Biochemist: The target is a phosphotyrosine protein phosphatase I domain-containing protein from an Omnitrophica bacterium, possibly just one domain of it: MKENIFEKSKPRILILCSHNSVRSQLAEAVFRYLGKGKIEVKSAGINPCGVNPYVYKVLEEVGISSGGLYSKSVTEFINRKFDYVITVCDRADKSCPVFSGKYRKIHYPLSDPGEAQDQEIDALSAFRNTRNIIKALAIEFLGLELKKANLKCPFCGVIQEIDIPQDRRFAFYKCPHCQKRISPSKESCCVICGFSDKICPEFYKQTIEKFLREEA

The starting design is a 72-residue minibinder: GERERRLREAYDALADVLMDLEQRGDRDSSAASAVFAEAYRQFGDEFVEFVRRELNRSFLEVVLELLAALLQ

Modelled complex:
Amino acid sequence: MKENIFEKSKPRILILCSHNSVRSQLAEAVFRYLGKGKIEVKSAGINPCGVNPYVYKVLEEVGISSGGLYSKSVTEFINRKFDYVITVCDRADKSCPVFSGKYRKIHYPLSDPGEAQDQEIDALSAFRNTRNIIKALAIEFLGLELKKANLKCPFCGVIQEIDIPQDRRFAFYKCPHCQKRISPSKESCCVICGFSDKICPEFYKQTIEKFLREEA
Amino acid sequence: GERERRLREAYDALADVLMDLEQRGDRDSSAASAVFAEAYRQFGDEFVEFVRRELNRSFLEVVLELLAALLQ
């Protein structure tokens, strides 16, 4: 029996990963932003080890606030009540504590972009991809429509609301303020995914289809 | 180099046409097809590889569709 996310006036959500350094921090920021004050979101780790600086970078690129992010232990939350507990890595899922009260546990397994950084592979691309997957998961969780996005121009910083094309992607976008041609960031499929607070419908469908199948 | 500059010019020409079509919602790709055909006539597969190296996935997909249509 599924519970309506908005049945309560402000659902309480805890997002867990191993270190509360990357994936759960990105998820806390994105869920909080897209929730528009209608949800309470916290993140924690089994073995917290600080917020990775790339988290701030990739959130800033899309105009999502990273204010208030800090790495913290799940033990701080053992006696708190939540409506949802979301695990974002397999280790956290297996090591998730039992919380008091009734809550729904959800597992969204995400690849660790910190591994790309440790191997000196294009870490920024890995973090951007994880951010965009998290946008898709948050949109699905919150039941949001993909009609409009707030696009942040990477050249002039001006944020503008645009309509999201439903049947094609923006391979390029001309900023109306500074007139420069915006190309997607490396690895992003389009300008919406690369520089906005949303994602394109195609990326959303592909991502959610993966999570609706068993494991992807 | 001079070859890189010419490839960049061809890339920019196609990118600009596509951007204009996408932002105004124009479904008629005749202008994009014509610009691509000229780039392909000048550079062949080298142009397609240049686009691939630029790592704009959506643009590459459009270029590959234009190539497929040209070779039909």

Where do they meet?

Structural biologist: On the target's loops and strands between Asp167 and Cys190. The binder's first helix lies across target Phe172 and Arg181, while its fourth helix and the preceding loop reach target Arg169, Ala171 and Cys189. All structures and binding outcomes here are computed, and none has been tested by experiment.

Biochemist: What happens with E22Q in the binder's first helix and S58V in its fourth?

Structural biologist: Predicted binding is about the same, so the starting design remains the current lead. Gln22 keeps the hydrogen bond to the backbone of target Ala171 and trades contact with Phe170 for a backbone hydrogen bond with Arg168. Val58 rests against target Arg169 and Ala171 but gives up serine's hydrogen bonds. Gains and losses may cancel.

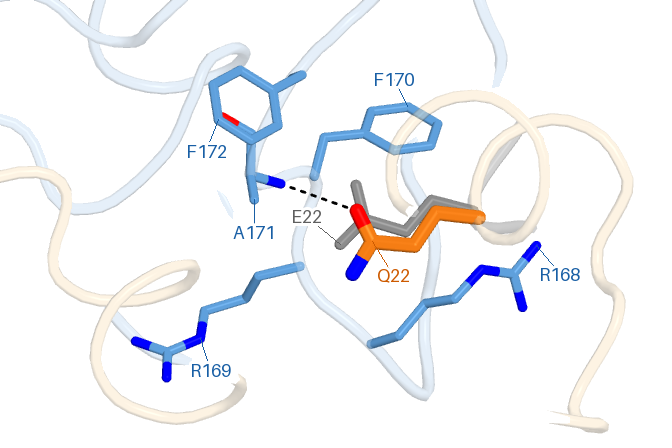
E22Q, with the old side chain gray, the new one orange, and target Arg168 through Phe172 blue. Here and below, any dashes link polar atoms that lie close in one sampled model; the text counts only contacts that most of the models share.

Biochemist: And D12K, D26Q, R27K and N56K?

Structural biologist: The calculation strongly disfavors this mutant and finds no reliable placement for it. In the lead, binder Asp12 pairs with target Arg181, and binder Asn56 bonds to the backbone of target Ala171. Lysines could repel that arginine and lose the backbone bond, though the other loop swaps may contribute.

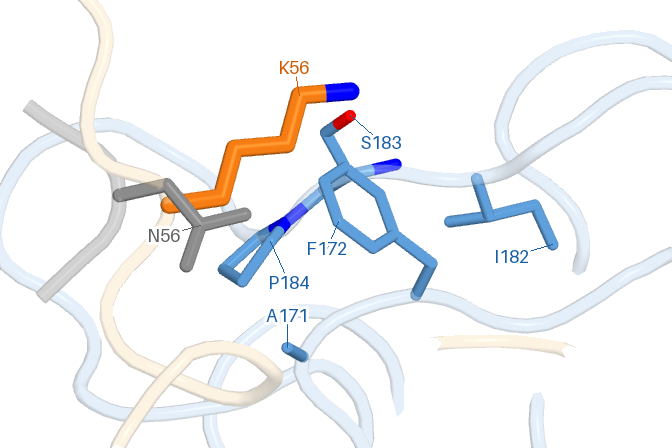
N56K laid onto the earlier pose, near target Ala171 and Pro184.

Biochemist: How about A34E in the second helix, with R57P, S58Y and F59L in the fourth?

Structural biologist: That is a much poorer predicted binder, with no dependable new contacts to inspect. Binder Arg57 and Ser58 originally meet target Cys189, and binder Phe59 meets target Phe172. Proline may distort the local backbone, and tyrosine may be too large for serine's place.

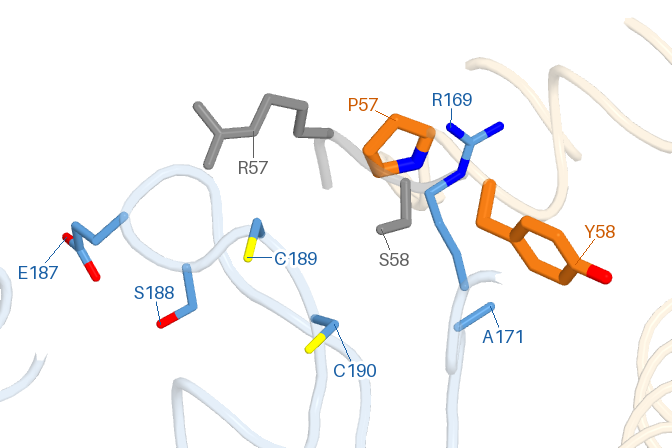
S58Y and R57P beside target Arg169, Ala171 and Cys189.

Biochemist: What do L18M, Q23V, N56V and F59Y do?

Structural biologist: Together they are heavily disfavored, and the modeled docking becomes uncertain. Binder Gln23 and Asn56 normally hydrogen-bond to the target backbone at Lys174 and Ala171, respectively. Valine's side chain can do neither job, which is a plausible cause.

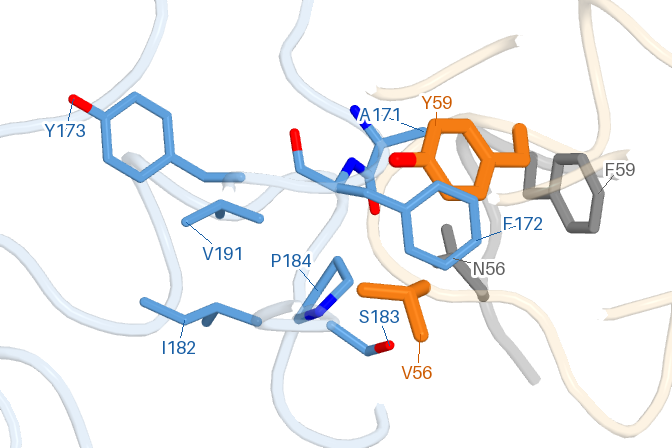
N56V and F59Y on the earlier pose, with target Ala171, Phe172 and Pro184.

Biochemist: Suppose the swaps are D12H, A15L, E22D and F59L.

Structural biologist: Predicted binding is far poorer, with no settled arrangement. Histidine would probably lose the salt bridge to target Arg181, and leucine may crowd the spot where binder Ala15 meets target Phe172. The shorter Asp22 might also fall short of target Ala171.

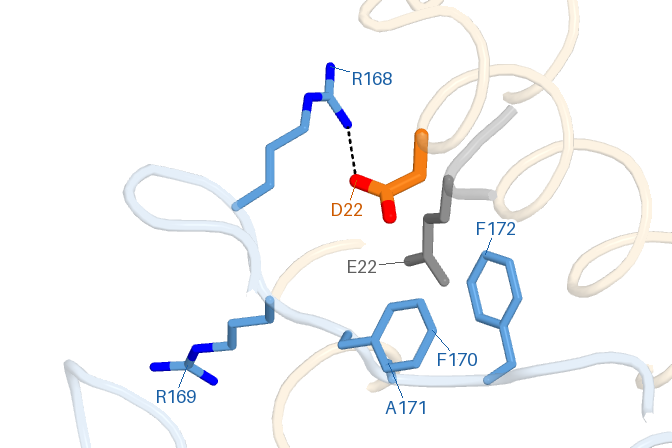
E22D alongside target Phe170 and Ala171.

Biochemist: What about A15F, M19D, S58D and E61Y?

Structural biologist: This mutant is sharply disfavored, and its modeled position is unreliable. Binder Met19 ordinarily nestles among target Phe172, Tyr173, Lys174 and Arg181, a surface that a short, charged aspartate is unlikely to cover. Replacing binder Glu61 also removes the charge that pairs with target Arg169.

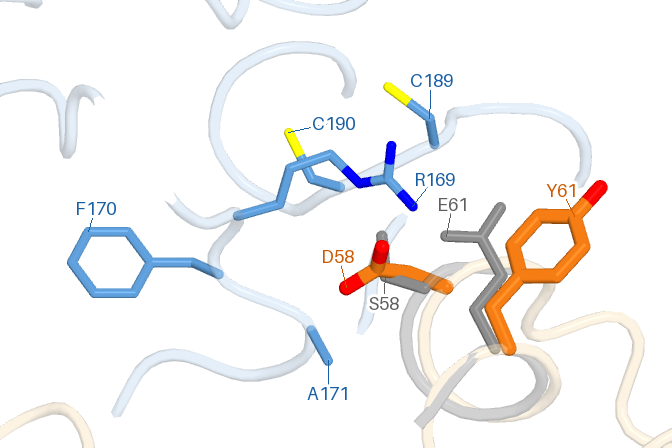
S58D and E61Y overlaid on the earlier pose, by target Arg169 and Cys189.

Biochemist: How does E22Q fare with E38A, in the second helix?

Structural biologist: The pair makes a poorer predicted binder. Gln22 still touches target Phe170, but its hydrogen bond moves from the backbone of Ala171 to that of Arg169. Binder position 38 has no lasting target contact before or after, so the contacts don't clearly explain the decline.

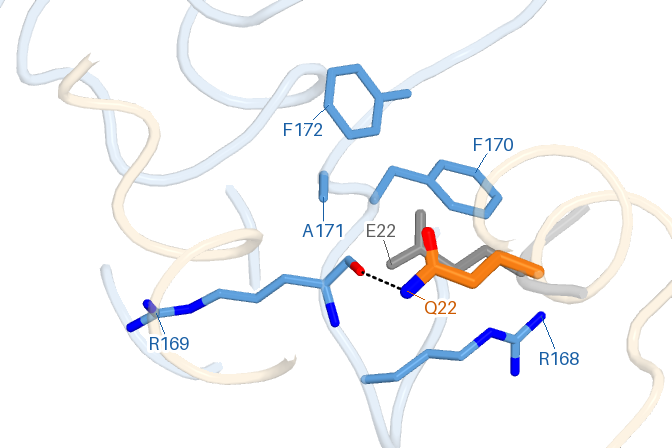
E22Q with target Arg169, Phe170 and Ala171.

Biochemist: And D12S with A15L, both in the first helix?

Structural biologist: They are strongly disfavored by the calculation, which leaves the complex ill defined. Binder Asp12 and Ala15 sit a helical turn apart, both meeting target Arg181 in the lead. The lost charge, the added bulk or both could be responsible.

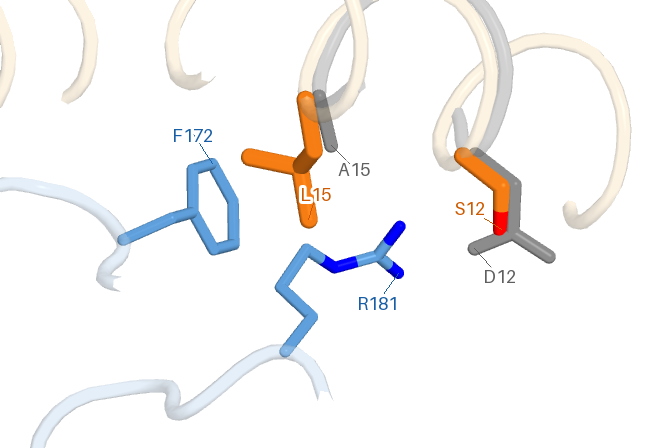
A15L and D12S placed on the earlier pose, facing target Phe172 and Arg181.

Biochemist: What comes of M19Y, E22W, R27Y and F59L?

Structural biologist: A much poorer predicted binder, without a trustworthy fit. Large rings may not be accommodated where binder Met19 and Glu22 follow target Phe170 through Lys174. Tyrosine also cannot replace the salt bridge from binder Arg27 to target Asp167.

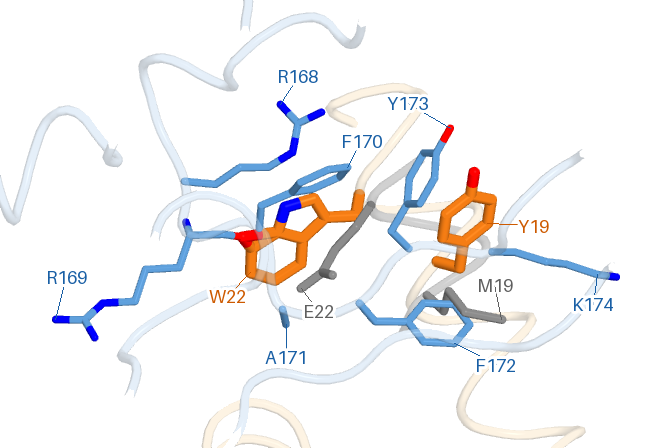
E22W and M19Y along target Arg168 through Lys174.

Biochemist: Take D12R, E22F, Q23N and R27F.

Structural biologist: The calculation disfavors them by a wide margin and cannot place the binder securely. Arg12 would put a positive charge by target Arg181, while phenylalanines cannot make the lead's polar links to target Ala171 and Asp167. Their separate effects are unresolved.

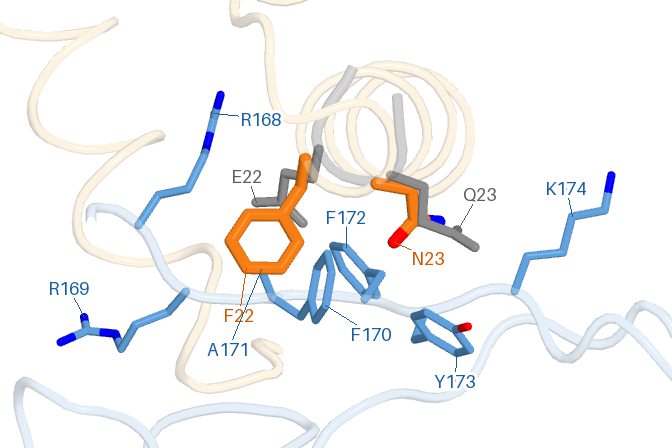
E22F and Q23N on the earlier pose, near target Phe170, Tyr173 and Lys174.

Biochemist: What about D12E, S58Y, F59L and E61Q?

Structural biologist: This is a far poorer predicted binder, and its contacts are uncertain. Binder Ser58 and Glu61 both engage target Arg169 in the lead, so enlarging one and neutralizing the other may disrupt that patch. Leucine at 59 may also cover target Phe172 less well.

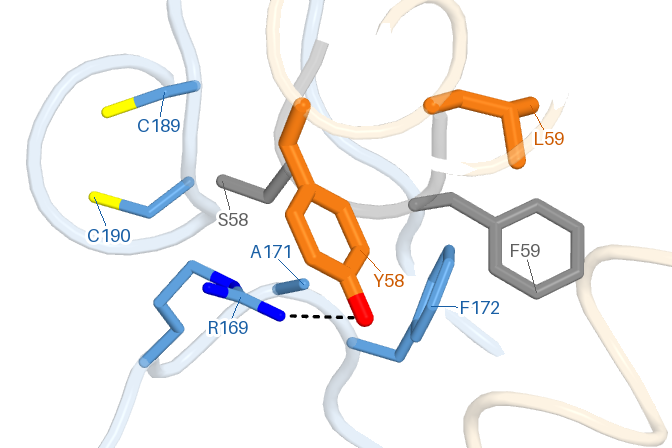
S58Y and F59L next to target Arg169, Phe172 and Cys189.

Biochemist: And the neighboring loop swaps L55E and N56Q?

Structural biologist: They are heavily disfavored, yielding no convincing modeled complex. Binder Leu55 originally leans on target Lys186, and binder Asn56 touches target Pro184 while bonding to Ala171. Glutamate might seem to suit a nearby lysine, so glutamine's extra length at 56 is a suspect, but neither swap is isolated.

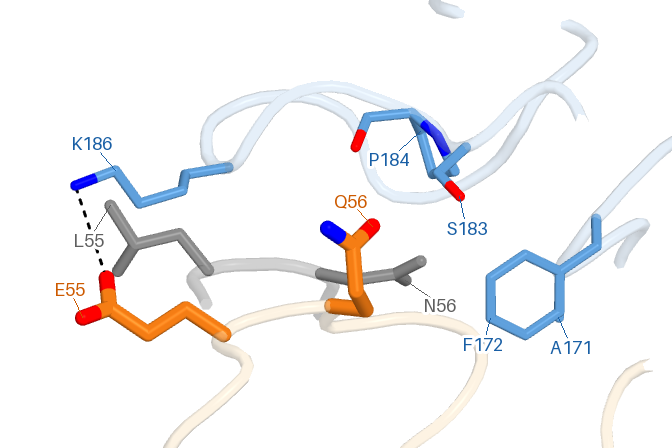
N56Q and L55E with target Ala171, Pro184 and Lys186.

Biochemist: How do L18A, M19E, R27S and R57Q turn out?

Structural biologist: Predicted binding is much poorer, and the docking is unresolved. Binder Leu18 only grazes the target in the lead. Likelier causes are the charge introduced at binder Met19, against target Phe172, and the loss of binder Arg27 as a partner for target Asp167.

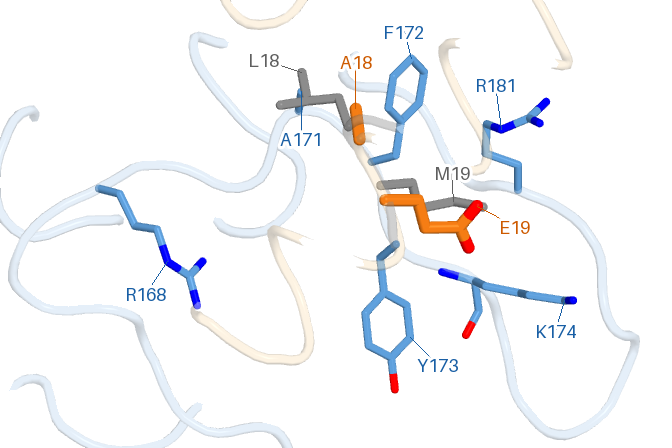
M19E and L18A near target Ala171, Phe172 and Lys174.

Biochemist: What of A15Q, E22P, R27D and E61R?

Structural biologist: The mutant is strongly disfavored, with no clear binding mode in the model. The charge reversals would set binder Asp27 against target Asp167 and binder Arg61 against target Arg169, turning salt bridges into likely repulsions. Proline may also disturb the first helix.

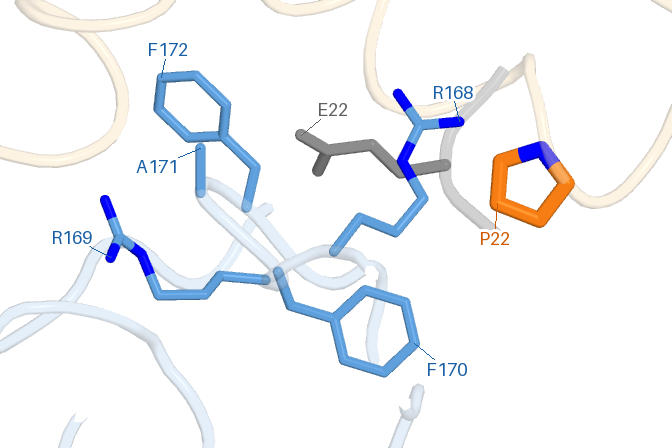
E22P laid onto the earlier pose, beside target Phe170 and Ala171.

Biochemist: And L55Q with S58V?

Structural biologist: That gives a better predicted binder, which becomes the current lead. Gln55 only brushes target Lys186, where leucine rested more fully. Val58 exchanges serine's hydrogen bonds for packing against target Arg169 and Cys190, retaining Ala171. A compact nonpolar side chain may suit this spot, but S58V brought no net gain alongside E22Q, so the accompanying swap seems to matter.

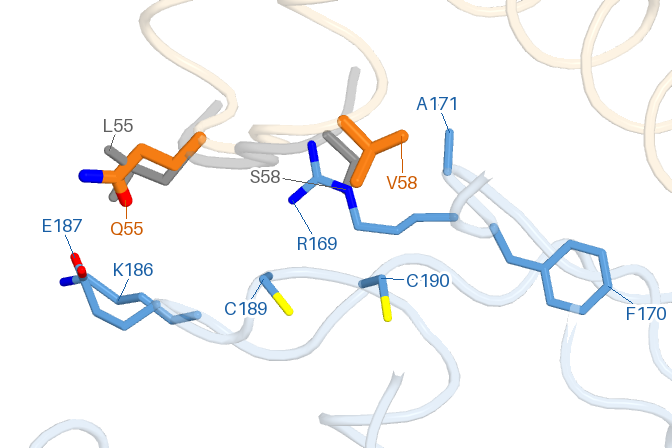
S58V and L55Q with target Arg169, Ala171, Lys186 and Cys190.

Biochemist: On that lead, what do L18V, E22Q, S29Q and E54Q do?

Structural biologist: The calculation favors them, and all four are carried forward. Gln22 keeps glutamate's contacts with target Phe170 and Ala171, adding a backbone hydrogen bond with Arg168 and a bond to the backbone of Arg169. Unlike glutamate, its amide can donate hydrogen bonds as well as accept them. Val18 loses a faint contact with target Ala171, and binder positions 29 and 54 make no persistent contact either way. Since the earlier E22Q mutants were level or poorer, any benefit from Gln22 probably depends on the other swaps.

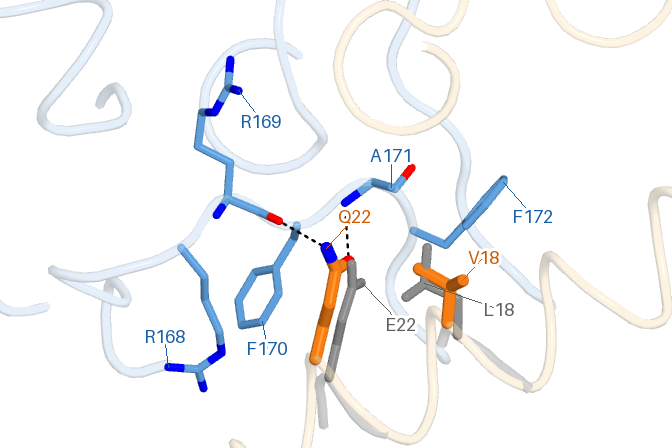
E22Q and L18V beside target Arg168 through Phe172.

Biochemist: What happens with D16W and Q22V in the first helix?

Structural biologist: The result is a poorer predicted binder, so the current lead stands. Trp16 lies against target Lys174 and Arg181 but loses aspartate's salt bridge to the latter. Val22 touches target Arg168 and Phe170 without glutamine's hydrogen bonds. The added packing, and a new backbone hydrogen bond between binder Asp26 and target Arg168, apparently fail to compensate.

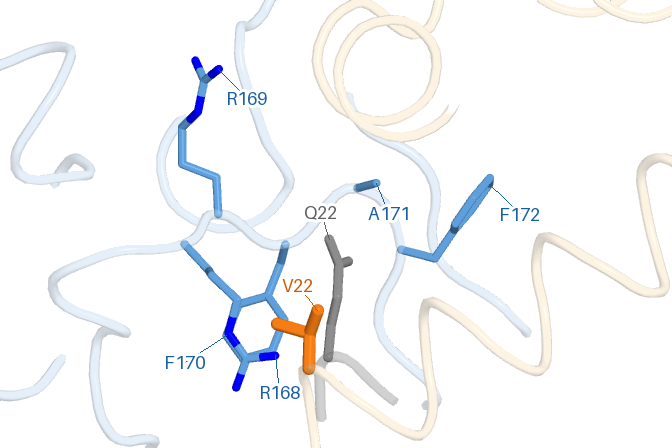
Q22V near target Arg168 and Phe170.

Biochemist: Which design is best overall?

Structural biologist: The one carrying L18V, E22Q, S29Q, E54Q, L55Q and S58V. It is a far better predicted binder than the start, with a confidently modeled interface: GERERRLREAYDALADVVMDLQQRGDRDQSAASAVFAEAYRQFGDEFVEFVRRQQNRVFLEVVLELLAALLQ

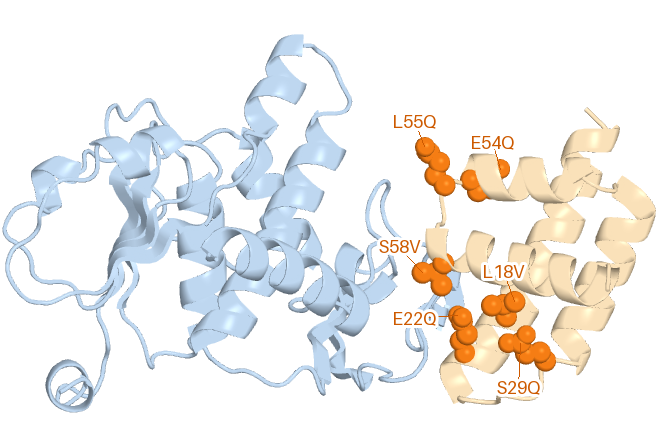
The final complex, with the target pale blue, the binder pale orange and the changed side chains as orange spheres.

Biochemist: So what does this target want from a binder?

Structural biologist: The predictions favor a nonpolar patch around target Phe172, made of the binder's aromatic Tyr11 and Phe59, small Ala15 and flexible Met19. Complementary charges surround it: binder Asp12 and Asp16 for target Arg181, binder Glu61 for target Arg169, and binder Arg27 for target Asp167. Amides at binder positions 22, 23 and 56 bond to the target's backbone, and a compact valine fits at 58, though Gln22 and Val58 are favored only in certain combinations.

The predictions argue against reversing those charges, adding much bulk at 15 or 58, putting an acid at 19, or trading the backbone-binding amides for hydrophobic side chains. Every mutant combines swaps, so each of these single-position preferences is an inference.